Editing a minibinder against a pyrroline-5-carboxylate reductase domain protein

A tyrosine near the end of a helix, set between a glycine and a methionine, was the landmark of this site. It belonged to the target, a pyrroline-5-carboxylate reductase catalytic N-terminal domain-containing protein from Alphaproteobacteria. All structures and binding outcomes here were computed, and none was measured in an experiment.

The target sequence: MTYAIIGTGNIASGLARTLAAKHKVLVAGRDADKAEKLVSTVKNASAVAIDEALDTAEIVFLAVPFDAVSELAARYNFDNKIVVDVTNPFKADFSGLTFGYDSSAAEKIAELLPNAHVVKALNTIFAQVYEQGLIFEGRKVPAYVAADDDAAKQEVVTLLADVGFDAVDAGGLLNARYLEPLAYLNVQFGYMLGQGTQIAPAWLSRQPA

The starting minibinder, 75 residues long: GSSSKASFLNALAKMLRKYQKQGKDVSDAFIEAILSVVENDDDDFFGDDDDDDEEEVEELKEELYEILEEFRRRR

Structure prediction before any mutation:
């Protein structure tokens, strides 16, 4: 199956490399040169226009800044796609979230794309984690997946498990309201509190896997 | 005022200067995280830059490199 990534940054690069180990990947972005540069190092990935990516793939990852999504929604057709929201609504000075508590970036994207199946996932994964791999001391990195469409959620959970995550059903899309602050706490630990970016949020359990 | 990259780099520089004043060490993992951000041109993380903050970003990068070298010099 072919998957699309809209975005050309370090998250997009890490995700493309991870998916392309097992699947064909289309990379699209506003800067065609950046998309070509990204795929030049990824064997099963191709750079295409955003329209072509949306025409071809059923699952589309939004690996762009949250602020870029409204223009994409206005210019392109996401109808009937599974759209994976990777974004975080961080303030420009990183002092907190632009909004939250009773709202989320994922819910705002679902409002912008009312005929898509929006799935929140991968917003808690540092780009640098992809560089060293998804196994931390014998444990897979958790990927929390929240969505209201159960079939779309299950397809994303299955895909992320297949490519090496500990994919976790995180309930309905409303839970993006908690995943986005969790991502901000991850940034605080990684950058502000001195732990570095080879970390991931996980729940301790007394019960072995 | 500044772009999100300039704002983030400035926040990192202030935090590292605070650690220096406190005599705190920083881990190799933390140094690598800072270097990754300093070298990152990623529009996806920082949003769109404009031309008027390019000098500010470069000045902040140089400041961060200097601070990190000071930490490396410490025993």
């Amino acid at each position: 199956m072919t998957y699309a990534i809209i975005g050309t940054g370090n998250i997009a690069s890490g995700l493309a490399r991870t998916l392309a180990a097992k699947h064909k990947v289309l990379v699209a972005g506003r800067d065609a040169d950046k998309a070509e540069k990204l795929v030049s190092t990824v064997k099963n990935a191709s750079a295409v226009a955003i329209d072509e990516a949306l025409d071809t793939a059923e699952i589309v990852f939004l690996a762009v800044p949250f602020d870029a999504v409204s223009e994409l929604a206005a210019r392109y057709n996401f109808d009937n796609k599974i759209v994976v929201d990777v974004t975080n609504p961080f303030k420009a000075d990183f002092s907190g979230l632009t909004f939250g508590y009773d709202s989320s970036a994922a819910e705002k994207i679902a409002e912008l794309l009312p005929n898509a199946h929006v799935v929140k996932a991968l917003n808690t994964i540092f780009a640098q984690v992809y560089e060293q791999g998804l196994i931390f001391e014998g444990r897979k990195v958790p990927a929390y997946v929240a969505a209201d469409d159960d079939a779309a959620k299950q397809e994303v959970v299955t895909l992320l498990a297949d490519v090496g995550f500990d994919a976790v059903d995180a309930g309905g899309l409303l839970n993006a309201r908690y995943l986005e602050p969790l991502a901000y706490l991850n940034v605080q630990f990684g950058y502000m509190l001195g732990q570095g970016t080879q970390i991931a949020p996980a729940w301790l359990s007394r019960q072995p896997a | 005022g500044s772009s999100s990259k300039a704002s983030f780099l400035n926040a990192l520089a202030k935090m590292l200067r605070k650690y220096q004043k406190q005599g705190k060490d920083v881990s190799d993992a933390f140094i690598e995280a800072i270097l990754s951000v300093v070298e990152n041109d990623d529009d996806d993380f920082f949003g769109d830059d404009d031309d008027d903050d390019e000098e500010e970003v470069e000045e902040l990068k140089e400041e961060l490199y200097e601070i990190l070298e000071e930490f490396r010099r410490r025993r």

Each step was made on the best design so far, called the reference. At first this was the starting design, which could not be placed reliably on the target.

The first edit was A33V in the binder's second helix, where the alanine had no assignable partner. Predicted affinity following the edit turned out lower. The variant had no reliable placement either, so contacts could not explain the drop.

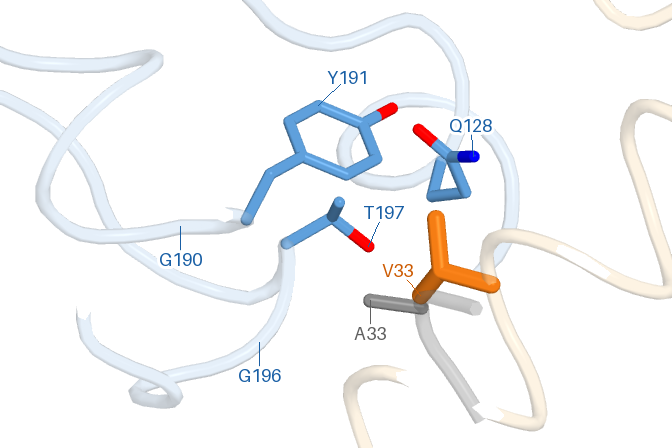
A33V near target Y191, G196 and T197, with the old side chain gray, the new one orange and target residues blue. Throughout, dashed lines are the polar contacts of just the one model drawn; the discussion ignores those that don't recur across predictions.

Next came L12Y in the first helix and D42Y in the binder's acidic loop, again without known partners. Modelled binding with the pair worsened. The complex stayed undefined, and neither tyrosine could be singled out.

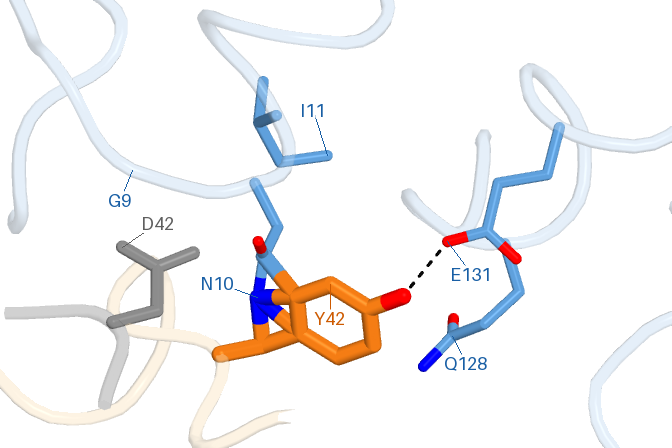
D42Y beside target G9, N10, I11 and Q128.

S7V and F8L in the first helix were then combined with A29R in the second, on the same unplaced design. In their presence, predicted binding appeared diminished. There was still no dependable interface to interpret.

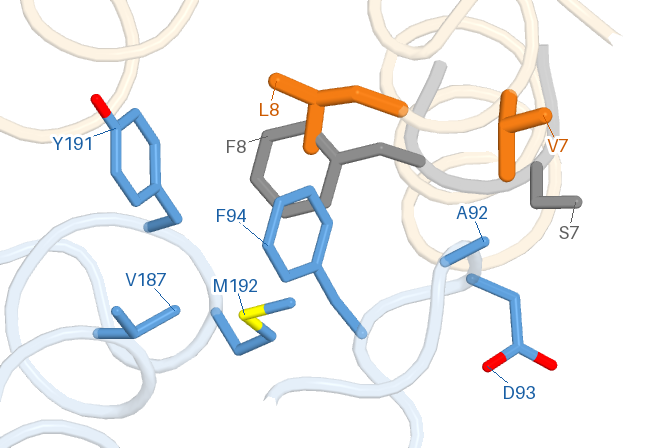
F8L and S7V with target D93, F94, Y191 and M192.

D42G removed the loop aspartate's side chain altogether. As a result, computed affinity roughly held. The binder remained unplaced, and the starting design stayed the reference.

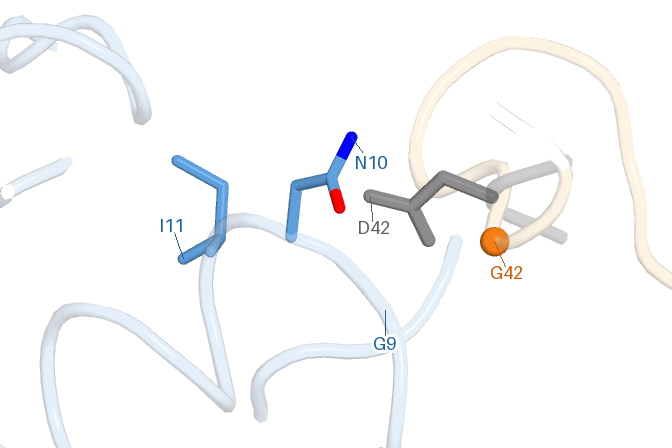
D42G beside target G9, N10 and I11.

A11L enlarged a first-helix alanine whose contacts were likewise unknown. The variant's predicted affinity, set against the reference, came out ahead, and the edit was kept. The binder now had a defined position, with L11 against target M192. Leucine probably reached the methionine's flexible, nonpolar side chain where alanine could not, giving the helix a foothold.

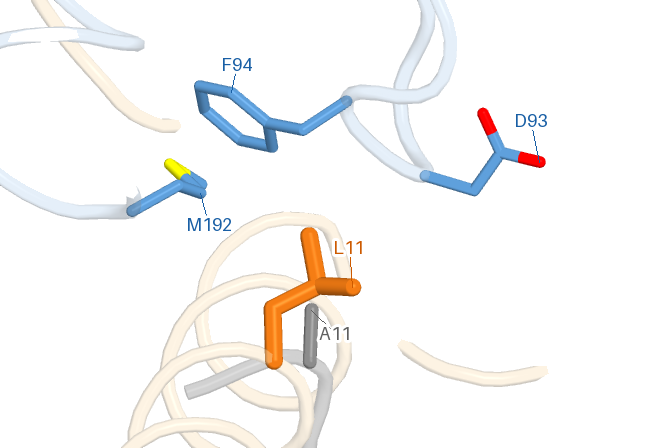
A11L with target D93, F94 and M192.

F30A removed a second-helix ring that lay against target Y191, G194 and G196. The variant was predicted to be about as effective a binder as the reference, and was not retained. Alanine touched only G194, which suggested that the phenyl ring's wider packing had been worth little.

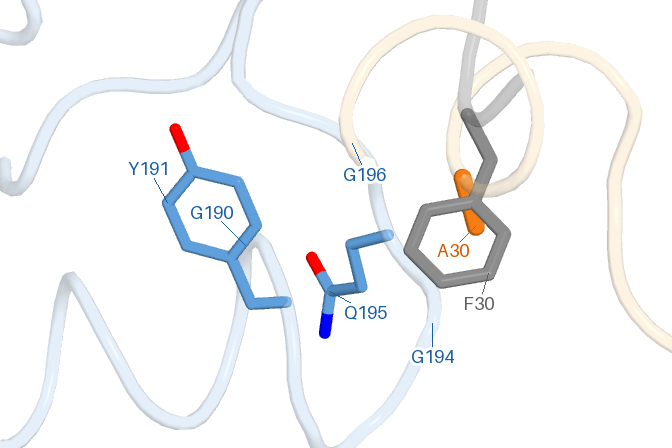
F30A with target Y191, G194 and G196.

The following step paired S4P with F30H. In the first helix, S4 had hydrogen-bonded to the backbone of target A92, while F30 packed as before. Predicted affinity following these edits turned out higher, and both were carried forward. P4 rested on A92, and H30 touched G194 and hydrogen-bonded to the backbone of target Y191. Binder L12 and A33 gained packing on target M192 and Y191 respectively, and binder S27 bonded to the G194 backbone, although binder Y19 lost its bond to target L193. A polar ring plausibly suited the exposed backbone at the helix end, but its share could not be separated from the proline's.

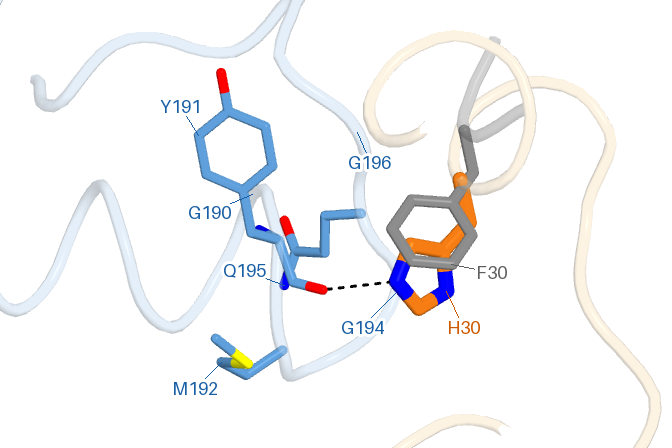
F30H with target Y191, M192, G194 and G196.

F71A trimmed a third-helix residue that made no lasting contact with the target. Modelled binding with this edit held, and the reference stood. The alanine was equally uninvolved, and a new bond from binder Y19 to the backbone of target M192 brought no evident benefit.

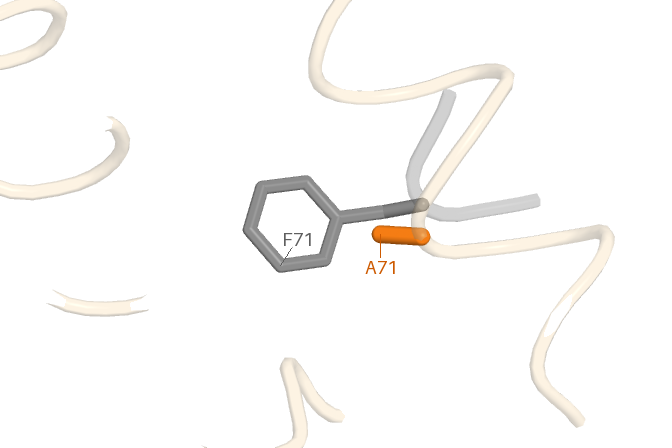
F71A, with no target residue close enough to draw.

D43E lengthened a loop residue that formed a salt bridge with target K34. In its presence, predicted binding appeared enhanced, and this became the reference. E43 kept the bridge, hydrogen-bonded to target T8 and the G9 backbone, and packed against G9. Its neighbour D44 also bonded to the backbone of target N10. The extra methylene apparently let the carboxylate reach the target's loop without giving up the lysine.

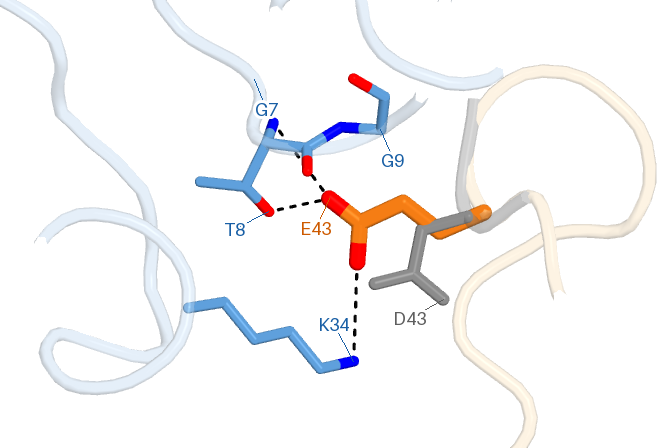
D43E with target T8, G9 and K34.

L68I altered another third-helix position with no persistent partner. The resulting computed affinity was about the same, and the edit was set aside. Isoleucine also stayed off the interface. A salt bridge between binder D48 and target R30 disappeared, seemingly at little cost.

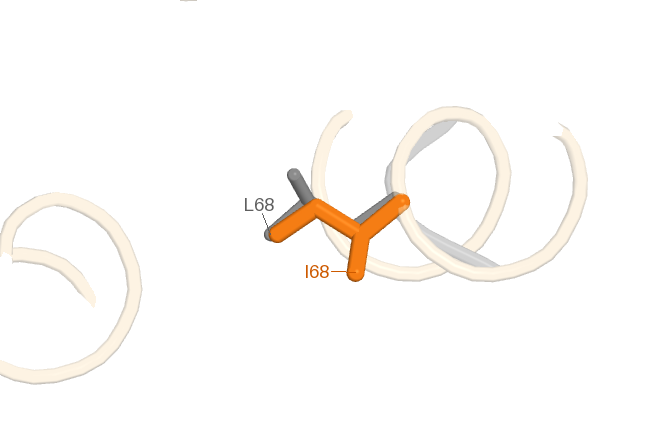
L68I, with no target residue within drawing range.

D25P changed a binder loop residue that did not regularly touch the target. Against the reference, its predicted affinity came out about even, so D25 stayed. Proline found no partner either, and the loop appeared to tolerate its stiffness.

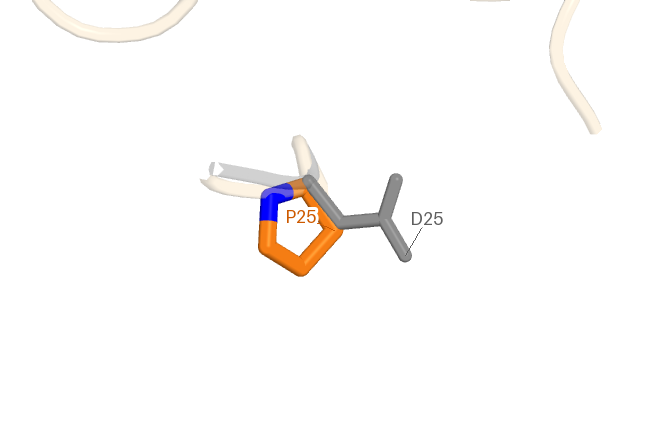
D25P, with no target residue near enough to show.

S7V, L12I and F45Q came together. S7 had touched target D93, L12 had lain on Y191 and M192, and the loop residue F45 had nestled among target F90, F94 and V187. This variant was predicted to be a far weaker binder. V7 still met D93, but I12 kept only M192, and Q45 merely grazed Y191. Binder L11, D44 and D48 also lost interactions. Putting a polar amide in place of a ring in a hydrophobic cluster was a likely cause, though this step did not isolate it.

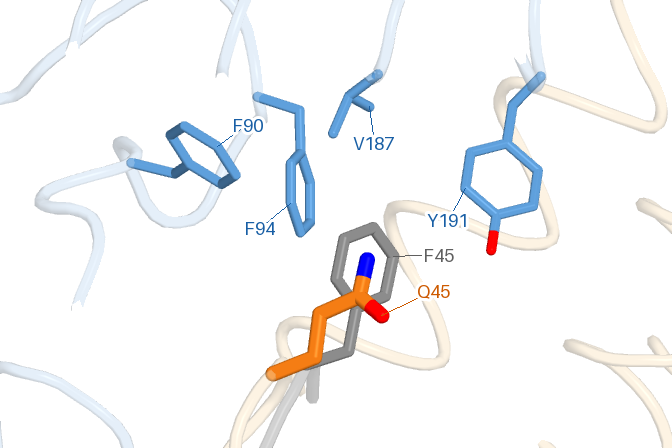
F45Q with target F90, F94, V187 and Y191.

F46R replaced the adjacent loop phenylalanine, which leaned on target F94. Predicted affinity following the edit turned out much lower. R46 lay against target R30 instead, bringing positive charges together. Binder M15 lost target M192 and binder D44 lost G9 and N10, while binder S36 gained packing on Q128. Both charge repulsion and the missing aromatic contact probably contributed.

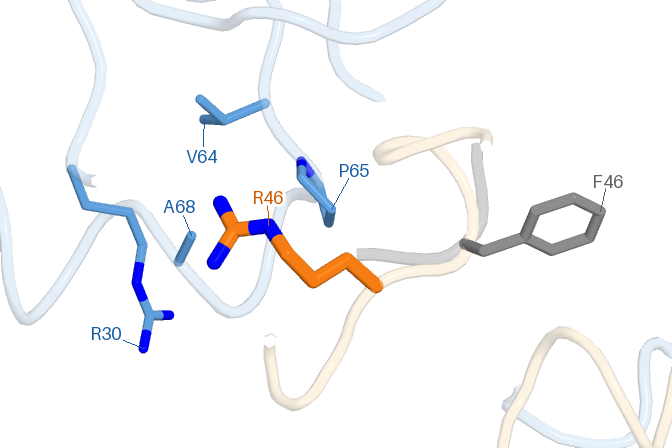
F46R near target R30, V64 and P65, with the old binder laid onto the new pose.

F45Y added just a hydroxyl to the ring seated on target F90, F94 and V187. Modelled binding with it worsened. Y45 kept the phenylalanines but lost V187. Taken with the glutamine variant, this suggested that the patch was a poor home for polar groups, even on an aromatic ring.

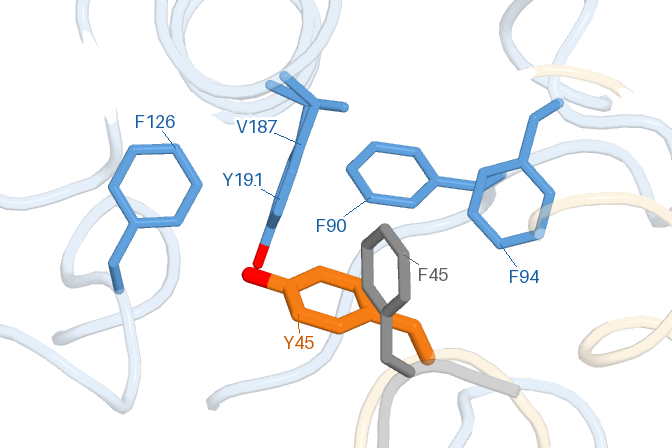
F45Y with target F90, F94, F126 and V187.

A33L enlarged the second-helix alanine, by now lying against target Y191 and G196. In the presence of leucine, predicted binding appeared greatly diminished. L33 retained only Y191, binder H30 stopped packing on that tyrosine, and binder S27 and S36 lost their hydrogen bonds to target G194 and Q128. The added bulk probably kept the helix from seating closely.

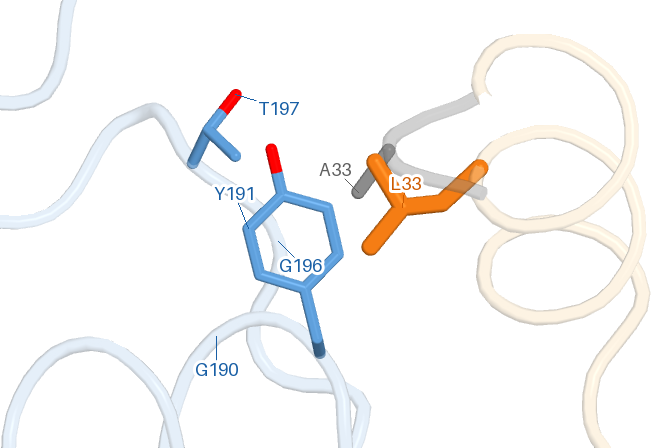
A33L with target G190, Y191, G196 and T197.

M15V, H30Y and S36D were then made together. M15 in the first helix had touched target M192. In the second, H30 had packed against Y191 and G194 while bonding to the Y191 backbone, and S36 had bonded to target Q128. As a result of the edits, computed affinity increased, and all three were adopted. Each new residue kept its predecessor's contacts. Binder Y19 regained the backbone of target L193, while binder L12, S27 and A33 lost their links to M192, G194 and Y191 respectively. Aspartate may have been a better acceptor for the glutamine amide, but the contacts did not explain the gain or assign it to one edit.

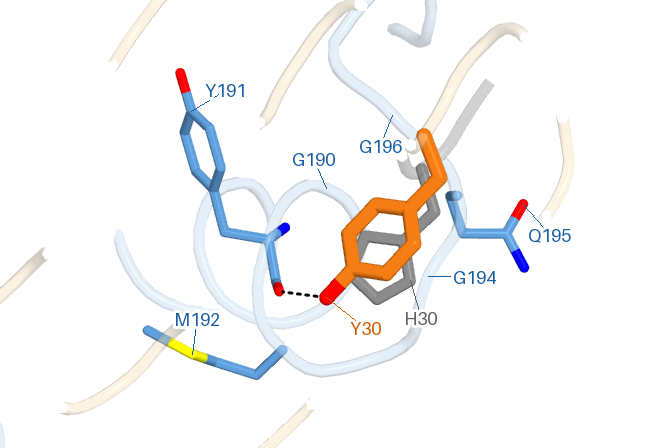
H30Y with target Y191, M192 and G194.

Y30L was paired with V37I, also in the second helix. Y30 had bonded to the target Y191 backbone and rested on Y191 and G194, and V37 had touched Y191. The variant's predicted affinity came out behind that of the reference. Both positions kept their packing, but leucine could not make the hydrogen bond. Binder Y19 lost target L193, and binder A33 shifted from G196 to Y191. The missing bond fitted the earlier results at position 30, although the larger I37 could also have been responsible.

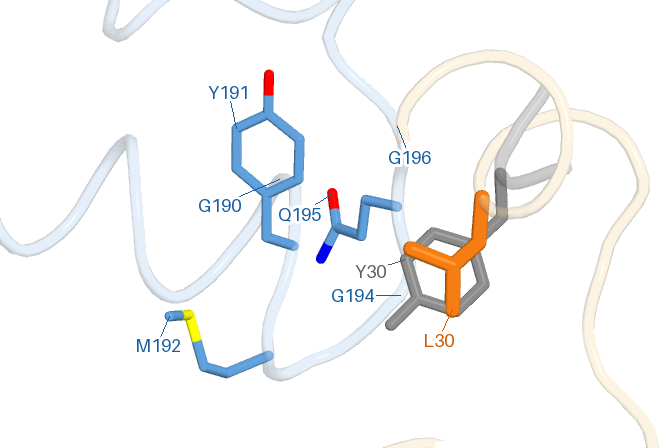
Y30L with target Y191, G194 and G196.

The best design overall therefore carried S4P, A11L, M15V, F30Y (by way of histidine), S36D and D43E. It was predicted to bind far better than the start, through a confidently modelled interface.

Its sequence: GSSPKASFLNLLAKVLRKYQKQGKDVSDAYIEAILDVVENDDEDFFGDDDDDDEEEVEELKEELYEILEEFRRRR

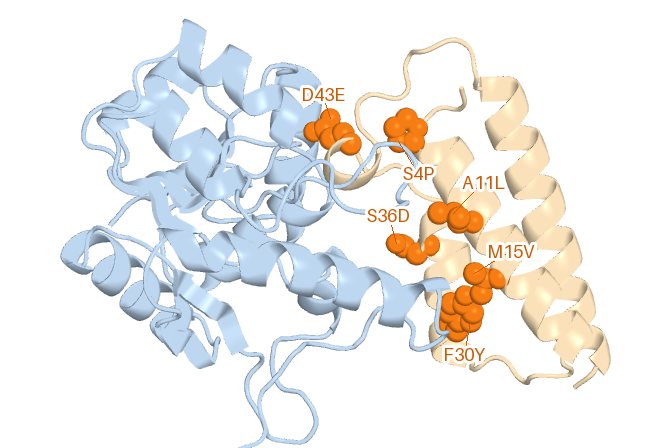
The whole final complex, with the target pale blue, the binder pale orange and side chains that differ from the start as orange spheres.

The predictions favored a binder that covered the target's hydrophobic surface with nonpolar side chains. Binder F8 spanned target F94, V187, Y191 and M192, with L11 and V15 on the methionine and L12 and V37 on the tyrosine. Of these, only the leucine at 11 was tested alone. In the binder's loop, phenylalanine was preferred at 45, against target F90, F94 and V187, and at 46, against F94.

Around that core, the predictions favored well-placed polar groups, most clearly a glutamate at binder position 43 reaching target T8, G9 and K34. A ring at 30 able to hydrogen-bond to the target Y191 backbone and an aspartate at 36 facing target Q128 were supported only in combination with other edits, as was proline at 4. The things to avoid were bulk at binder position 33, polarity at 45 and a positive charge at 46, while edits away from the interface, at 25, 68 and 71, made little predicted difference.